Designing a nanobody against a PepSY domain protein from Amaricoccus

Arginine is the residue that stands out on this PepSY domain-containing protein from Amaricoccus. It recurs along one short strand, interspersed with alanine and isoleucine, near a loop carrying proline and tryptophan. The binder is a 120-residue nanobody.

Target: MRIVPLAFAATLTALPAAAQNLPPANSLPLSEVVAKVEKTQPVRVFTEIEWEDDGYWDFDFINTDNRRARIRIDPFSGEPWSRRR

Starting nanobody: EVQLVESGGGLVQAGGSLRLSCAASGFSVSDSTMTWYRQAPGKEREWVAAIFPNGKTTYADSVKGRFTISRDNSKNTVYLQMNSLKPEDTAVYYCNVAVEKYGGLFLDYWGQGTQVTVSS

Modelled complex:
Amino acid sequence: MRIVPLAFAATLTALPAAAQNLPPANSLPLSEVVAKVEKTQPVRVFTEIEWEDDGYWDFDFINTDNRRARIRIDPFSGEPWSRRR
Amino acid sequence: EVQLVESGGGLVQAGGSLRLSCAASGFSVSDSTMTWYRQAPGKEREWVAAIFPNGKTTYADSVKGRFTISRDNSKNTVYLQMNSLKPEDTAVYYCNVAVEKYGGLFLDYWGQGTQVTVSS
Repeated sequence: MRIVPLAFAATLTALPAAAQNLPPANSLPLSEVVAKVEKTQPVRVFTEIEWEDDGYWDFDFINTDNRRARIRIDPFSGEPWSRRR
Repeated sequence: EVQLVESGGGLVQAGGSLRLSCAASGFSVSDSTMTWYRQAPGKEREWVAAIFPNGKTTYADSVKGRFTISRDNSKNTVYLQMNSLKPEDTAVYYCNVAVEKYGGLFLDYWGQGTQVTVSS
């Protein structure tokens, strides 16, 4: 029996690999991080959540005073991030 | 309390000049990146110019060579000198700063804006 190779075109052009630096597998799920931020910050609405190459979550939000705020969050603890020595 | 108060707007003929001021309180302008934005009716707010703590300045292409951002640390004030004004420079001009409060938290502050109208 001949196996005919299915030449289904791999039309997947190389997308920019913008996610070459992903959150570590042993870090908190993003859903838990969001919950911690909502508990500790006066969030009215999140406007953007990004994973940054430096190893933190970057949360942009409008707070309950209608002011734009940004906070950097450690993916392992869900606490405010600071650059380690 | 952080506050930004813009002034110096008004009506000017094309080719004219204006100097805008942004009086700051609650932080030192020398420690923060200070930014001017503008918003014309029906358009999105547009970045215009910035001055960094080290004194370096940057400008949007549309204003390079005509606008100059500067600061006077003793008055805690940032300026936007606008020369060779065009009708397309008509907008409300806003001063902006993002101030770090603690633990990686940054809050954006905006003034109420000052109207610049350039007649042809």

All structures and binding outcomes here are computer predictions, not measurements. Numbering runs sequentially along each chain, with no antibody scheme. The starting design is the running best for now, though it has no reliable pose on the target.

The first trial is G103W, in the binder's CDR3, where Gly103 has no contacts we can trust. With G103W, the modelled complex seems more loosely bound. The pose stays uncertain, so contacts cannot explain the drop.

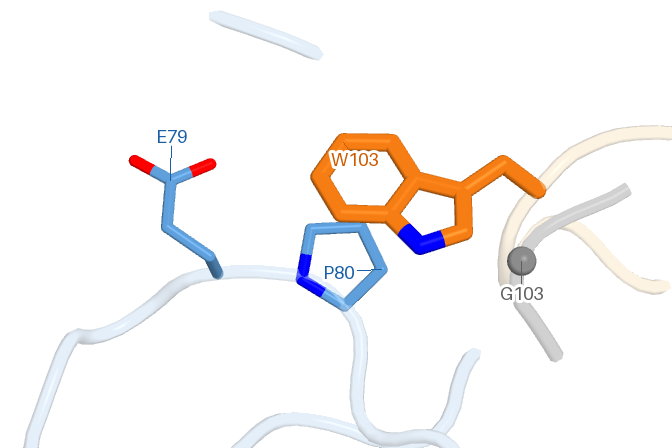
G103W near target Glu79 and Pro80, with the old side chain gray, the new one orange and target residues blue. Dashes in these pictures mark polar contacts in a single prediction; the text follows the consensus of the predictions, so the two can differ.

G103F puts a smaller aromatic at the same unplaced glycine. Should the binder carry G103F, its predicted affinity holds roughly steady. There is still no convincing pose, and the starting design stays.

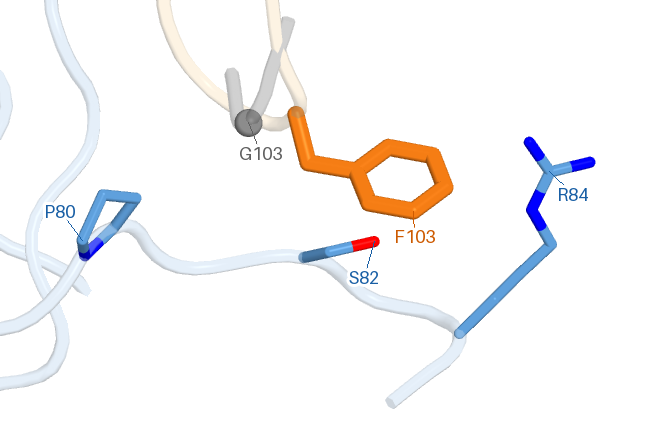
G103F near target Pro80, Ser82 and Arg84.

A98M lengthens another CDR3 residue with no dependable contacts. With A98M in place, the target is predicted to be engaged better than by the running best. A pose emerges, with Met98 lying against target Arg68, Ala69 and Arg70. Methionine probably reaches nonpolar surface that alanine cannot, including the hydrocarbon stems of the arginines. A98M is carried forward.

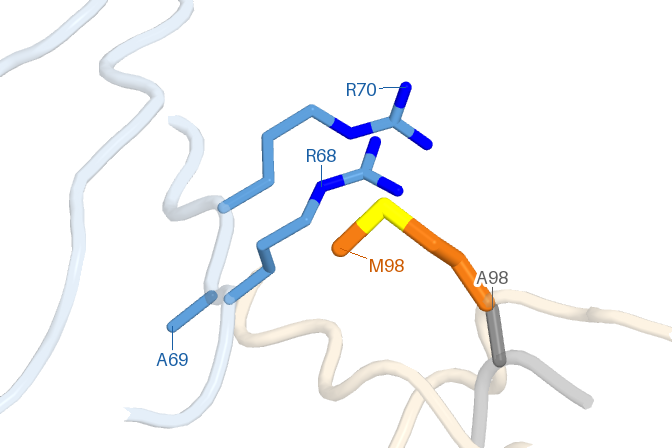
A98M with target Arg68, Ala69 and Arg70.

Next is L105V+F106Q+D108Y. Binder Leu105 rests on target Ile71, while Phe106 lies against Arg70 and Arg72 and pairs its backbone with Arg70. Asp108 leans on Arg68, pairs backbones with it and accepts or donates a backbone hydrogen bond at Arg67. One would expect this variant to bind more weakly than the running best. The pose becomes unreliable. Lost hydrophobic surface or lost negative charge could be responsible, but the swaps cannot be separated.

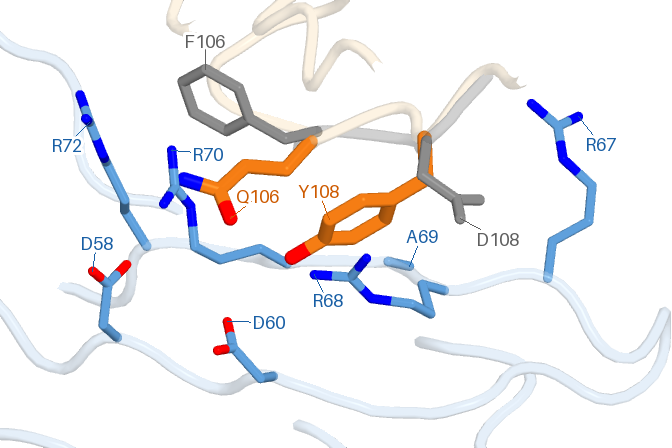
D108Y and F106Q laid onto the earlier design's pose, near target Arg67, Arg68, Arg70 and Arg72.

T58S+D108E pairs CDR2's Thr58, which has no consistent target contact, with Asp108, which sits at target Arg67 and Arg68. When both swaps are applied, predicted binding strengthens greatly. Ser58 stays out of contact and Glu108 repeats the aspartate's interactions, so contacts do not explain the gain. A longer acid may suit the nearby arginines, but neither swap is tested alone. Both join the running best.

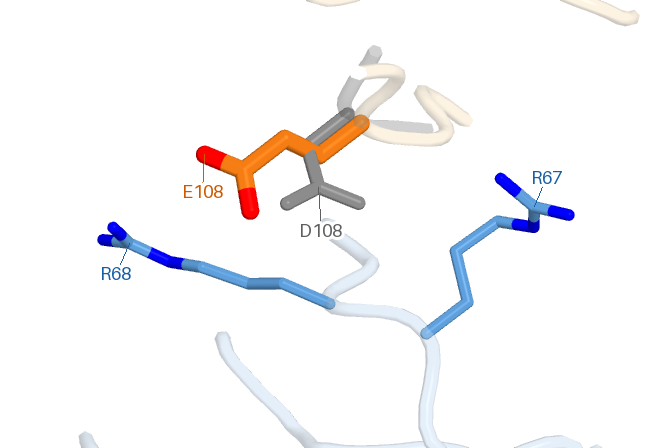
D108E with target Arg67 and Arg68.

E108L+Y109E changes that glutamate, hydrogen bonded through its backbone to target Arg67 and Arg68, and binder Tyr109, which rests on Arg67. With this pair, the modelled complex seems far more loosely bound. No trustworthy pose remains. Net charge is unchanged, so the placement of the acid, the tyrosine ring or both probably matter.

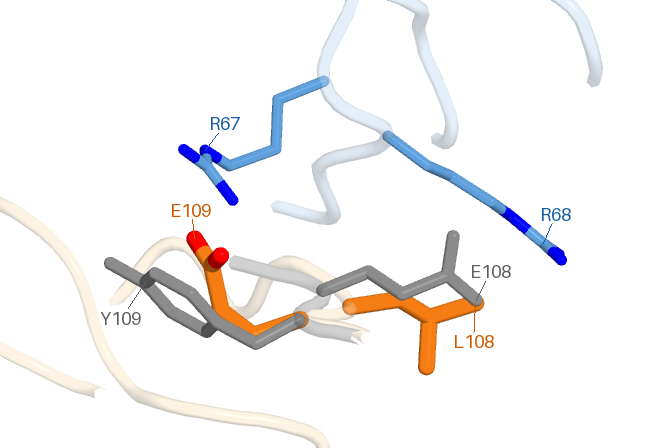
E108L and Y109E laid onto the earlier design's pose, beside target Arg67 and Arg68.

In M98W+L105E+E108W, the outgoing Met98 touches target Arg70, Leu105 touches Ile71, and Glu108 bonds to Arg67 and Arg68. Should the binder carry these swaps, its predicted affinity falls sharply. The model cannot place it with confidence. A charge facing isoleucine and the bulk of the tryptophans are all plausible causes.

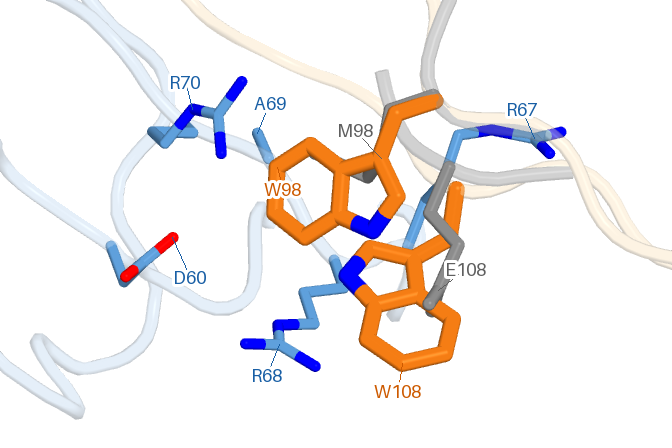
E108W and M98W laid onto the earlier design's pose, along target Arg67 to Arg70.

Now take G103I+G104W+Y109G. Binder Gly103 grazes target Pro80 and Trp81, Gly104 pairs its backbone with Arg72, and Tyr109 lies on Arg67. With these in place, the target is predicted to be engaged worse than by the running best. Ile103 meets Trp81 and makes a backbone hydrogen bond to Arg72, while Trp104 keeps the pairing and adds packing on Ile71, Arg72 and Pro80. Gly109, however, only brushes Arg67. Binder Leu107 and Glu108 also lose their hold on that arginine, though Glu108 gains a bond to Arg68's backbone. Loosening around Arg67 may outweigh the additions.

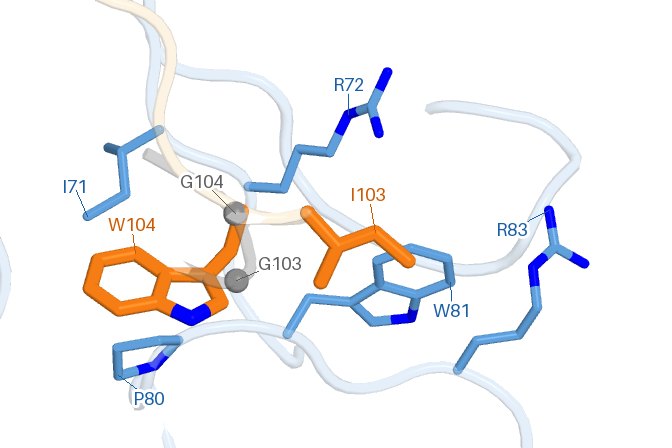
G104W and G103I with target Ile71, Arg72, Pro80 and Trp81.

G104Y+L107F replaces the glycine paired with target Arg72 and the leucine resting on Arg67 and Ala69. One would expect this variant to bind much more weakly than the running best. Tyr104 keeps the backbone bond and reaches Ile71 and Pro80, and Phe107 touches what leucine did, but the pose shifts. Perhaps one or both rings fit only by displacing the binder.

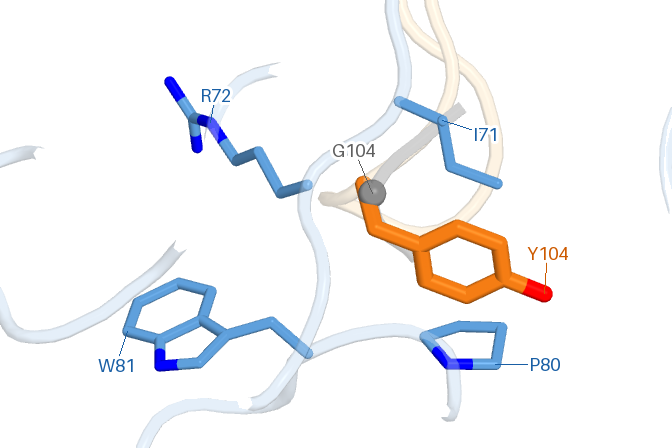
G104Y with target Ile71, Arg72, Pro80 and Trp81.

S28T+V99P+L107I involves Ser28 in CDR1 and Val99 in CDR3, neither in regular contact with the target, plus Leu107 on target Arg67 and Ala69. When these are applied, predicted binding strengthens. Thr28 and Pro99 remain out of contact, Ile107 keeps Arg67, and binder Met98 takes up Ala69. Proline may stiffen the loop and isoleucine favors an extended backbone, though neither can be credited individually. All three are kept.

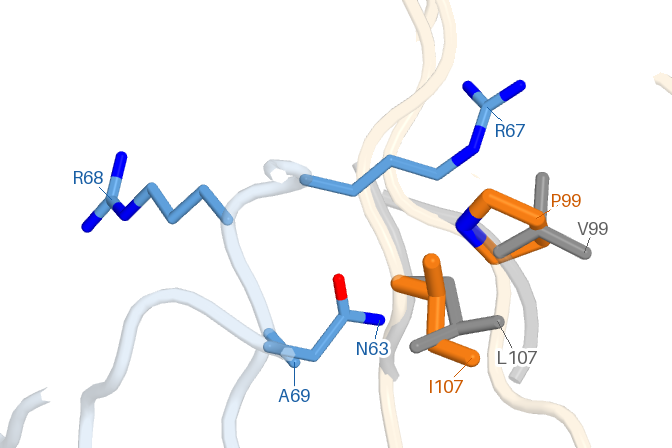
L107I and V99P near target Asn63, Arg67, Arg68 and Ala69.

Y109R alone replaces the tyrosine lying on target Arg67. With Y109R, the modelled complex seems more loosely bound. Arg109 still packs there, but brings its positive charge close to the target's. Repulsion is the likely cost, along with losing a ring well suited to lying against arginine.

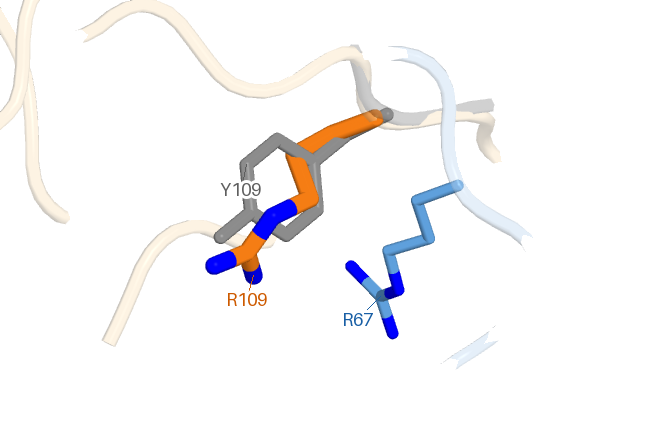
Y109R with target Arg67.

G103I+F106V changes Gly103, which skims target Ile71, Arg72, Pro80 and Trp81, and Phe106, which covers Arg70 and Arg72. Should the binder carry both, its predicted affinity falls. Ile103 touches Ser82. Val106 keeps the backbone bond and packing at Arg70 but misses Arg72, and binder Met98 comes off Ala69 and Arg70. Thinner coverage of the strand may explain the loss.

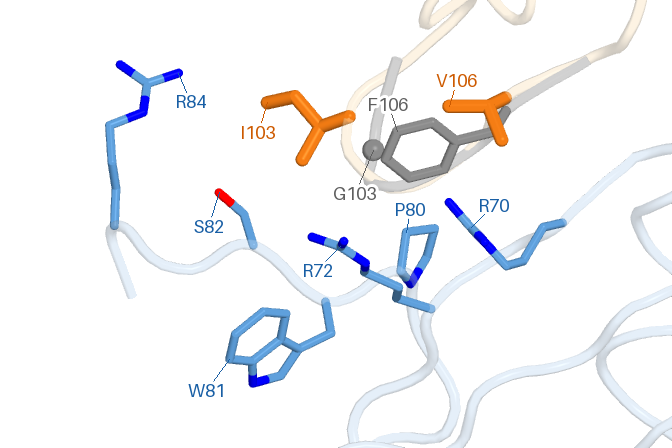
F106V and G103I near target Arg70, Arg72, Trp81 and Ser82.

M98F+G103Y+F106M alters the same glycine and phenylalanine, along with Met98, which sits on target Ala69 and Arg70. With this set in place, the target is predicted to be engaged worse than by the running best. Phe98 contacts Arg68 and Ala69, Tyr103 reaches Ser82, and Met106 retains only its backbone bond to Arg70. None of them packs on Arg70 or Arg72, which may be the problem.

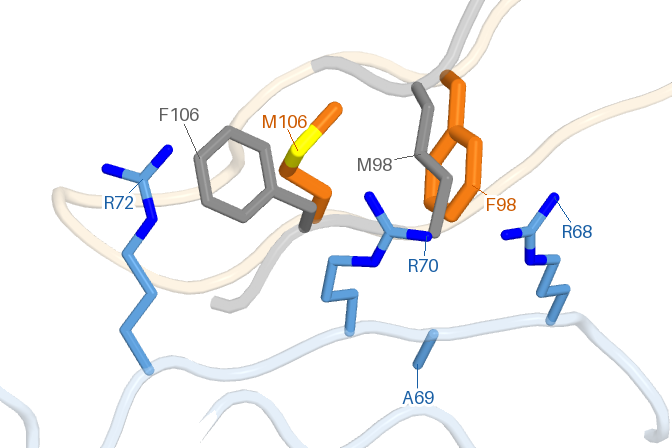
F106M and M98F with target Arg68, Ala69, Arg70 and Arg72.

K101V+G103P takes binder Lys101, which has no lasting target contact, and Gly103, with its glancing contacts around target Pro80. One would expect this variant to bind more tightly than the running best. Val101 makes no regular contact, and Pro103 only grazes Pro80, Trp81 and Ser82, so new packing hardly explains it. Removing a positive charge near an arginine-rich site could help, as could a more rigid turn. Both swaps are carried forward.

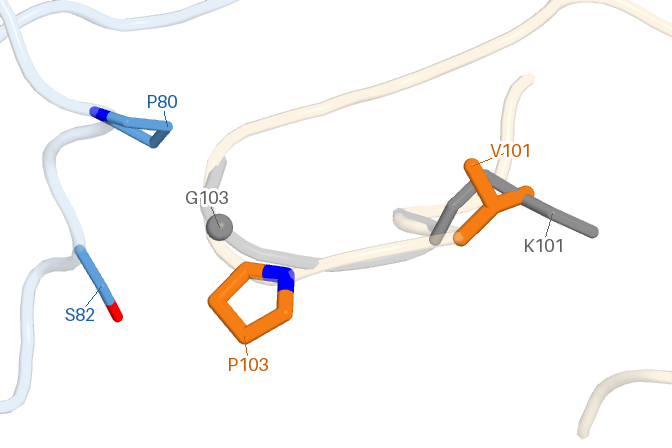
G103P and K101V near target Pro80 and Ser82.

In L105I+F106L+I107L, the outgoing Leu105 touches target Gln41 and Ile71, Phe106 lies on Arg72 and pairs with Arg70, and Ile107 touches Arg67. When these swaps are applied, predicted binding weakens. Ile105 loses Gln41, Leu106 keeps the pairing and packs on Arg70 and Arg72, and Leu107 stays on Arg67. Binder Glu100 even gains a salt bridge to Arg72. The contacts give no clear explanation, though side-chain shape may matter as well as hydrophobicity.

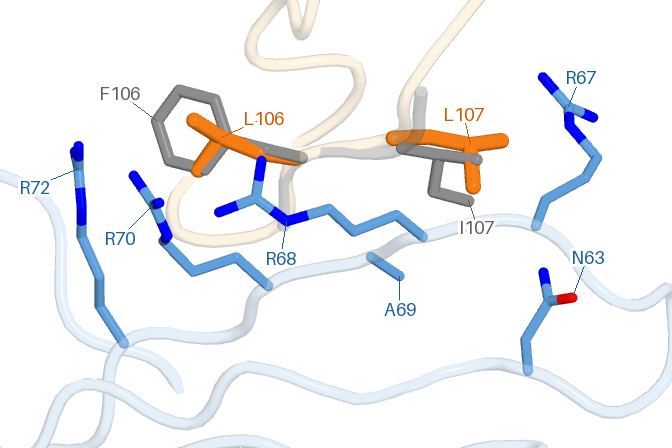
F106L and I107L along target Arg67 to Arg70 and Arg72.

Y102A trims a binder tyrosine that just brushes target Pro80. With Y102A, the modelled complex seems about as tightly bound. Ala102 has no consistent contact, suggesting the ring contributes little. The running best keeps its tyrosine.

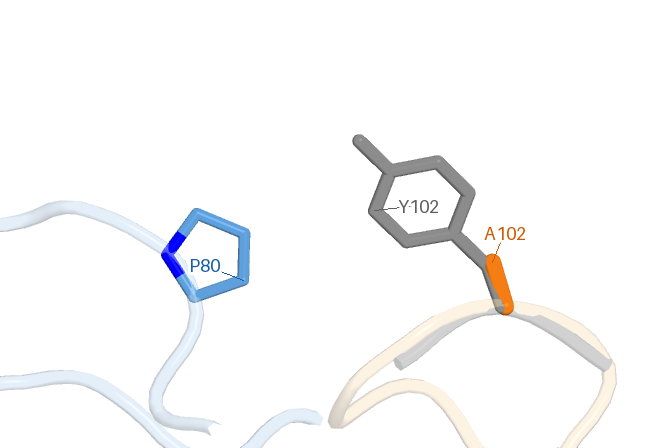
Y102A near target Pro80.

G104V+F106L changes the residues whose backbones pair with target Arg72 and Arg70, with Phe106 also resting on Arg72. Should the binder carry both, its predicted affinity falls steeply. The backbone bonds survive and Val104 touches Arg72 and Pro80, but Leu106 makes no packing contact. Crowding at 104, loss of the ring or both could be responsible.

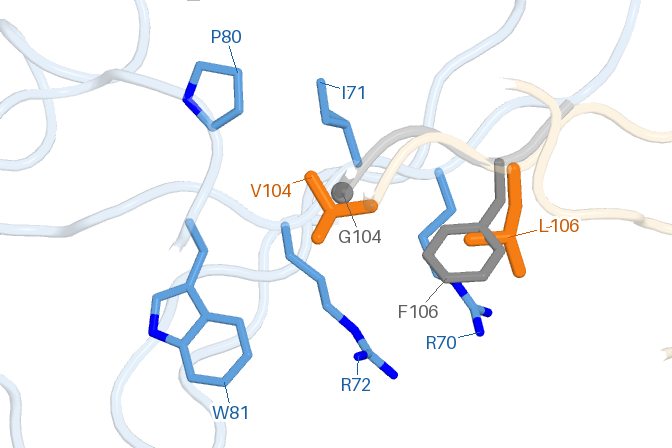
G104V and F106L with target Arg70, Ile71, Arg72 and Pro80.

G104L changes only the glycine paired with target Arg72. With G104L in place, the target is predicted to be engaged far worse than by the running best. Leu104 keeps the bond and adds contact with Pro80 and Trp81, so extra contact is no guarantee of a gain. Every replacement tried here belongs to a losing variant, and this one stands alone. The position probably needs glycine's small size or its backbone freedom.

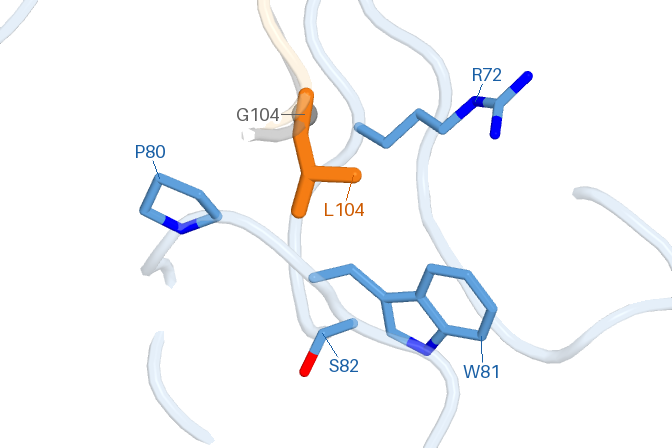
G104L with target Arg72, Pro80, Trp81 and Ser82.

L105W+I107F enlarges Leu105, which sits on target Gln41 and Ile71, and Ile107, which sits on Arg67. One would expect this variant to bind much more weakly than the running best. The pose is no longer dependable. On an extended strand these side chains point the same way, and there may be too little room for the rings.

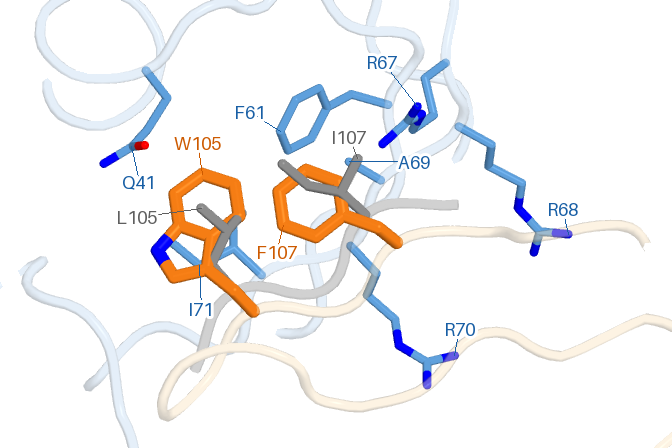
L105W and I107F near target Gln41, Phe61, Arg67 and Ile71.

The best design overall is the one reached with K101V+G103P, carrying S28T+T58S+A98M+V99P+K101V+G103P+L107I+D108E. It has a confidently modelled interface and is predicted to bind far better than the start.

Final nanobody: EVQLVESGGGLVQAGGSLRLSCAASGFTVSDSTMTWYRQAPGKEREWVAAIFPNGKTSYADSVKGRFTISRDNSKNTVYLQMNSLKPEDTAVYYCNVMPEVYPGLFIEYWGQGTQVTVSS

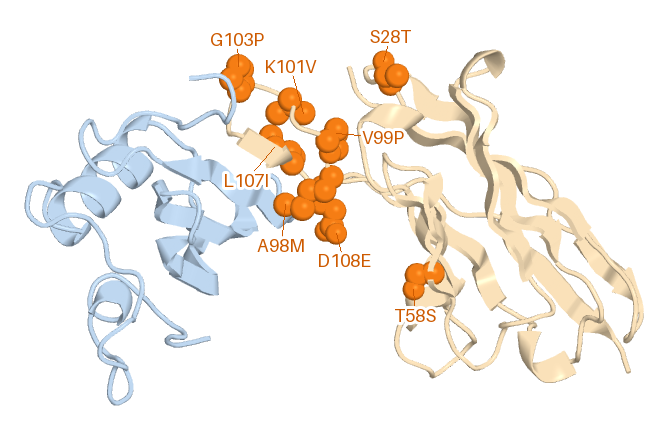
The whole final complex, with the target pale blue, the binder pale orange and side chains that differ from the start as orange spheres.

What the predictions favor is a CDR3 that runs alongside the target's strand, with binder Gly104, Phe106 and Glu108 pairing backbones with target Arg72, Arg70 and Arg68. Single swaps give the clearest support for methionine at 98, across Arg68, Ala69 and Arg70, for glycine at 104, and for tyrosine over arginine at 109, against Arg67.

Combined swaps suggest the rest: leucine at 105 against Gln41 and Ile71, an aromatic ring at 106 on Arg72, a medium aliphatic residue such as isoleucine at 107 on Arg67, and an acid, preferably glutamate, at 108. Prolines at 99 and 103 and valine at 101 accompany predicted gains with little direct contact, while the ring at 102 looks dispensable. The things to avoid are a side chain at 104, positive charge beside Arg67 and, less certainly, large rings at 98, 105, 107 or 108.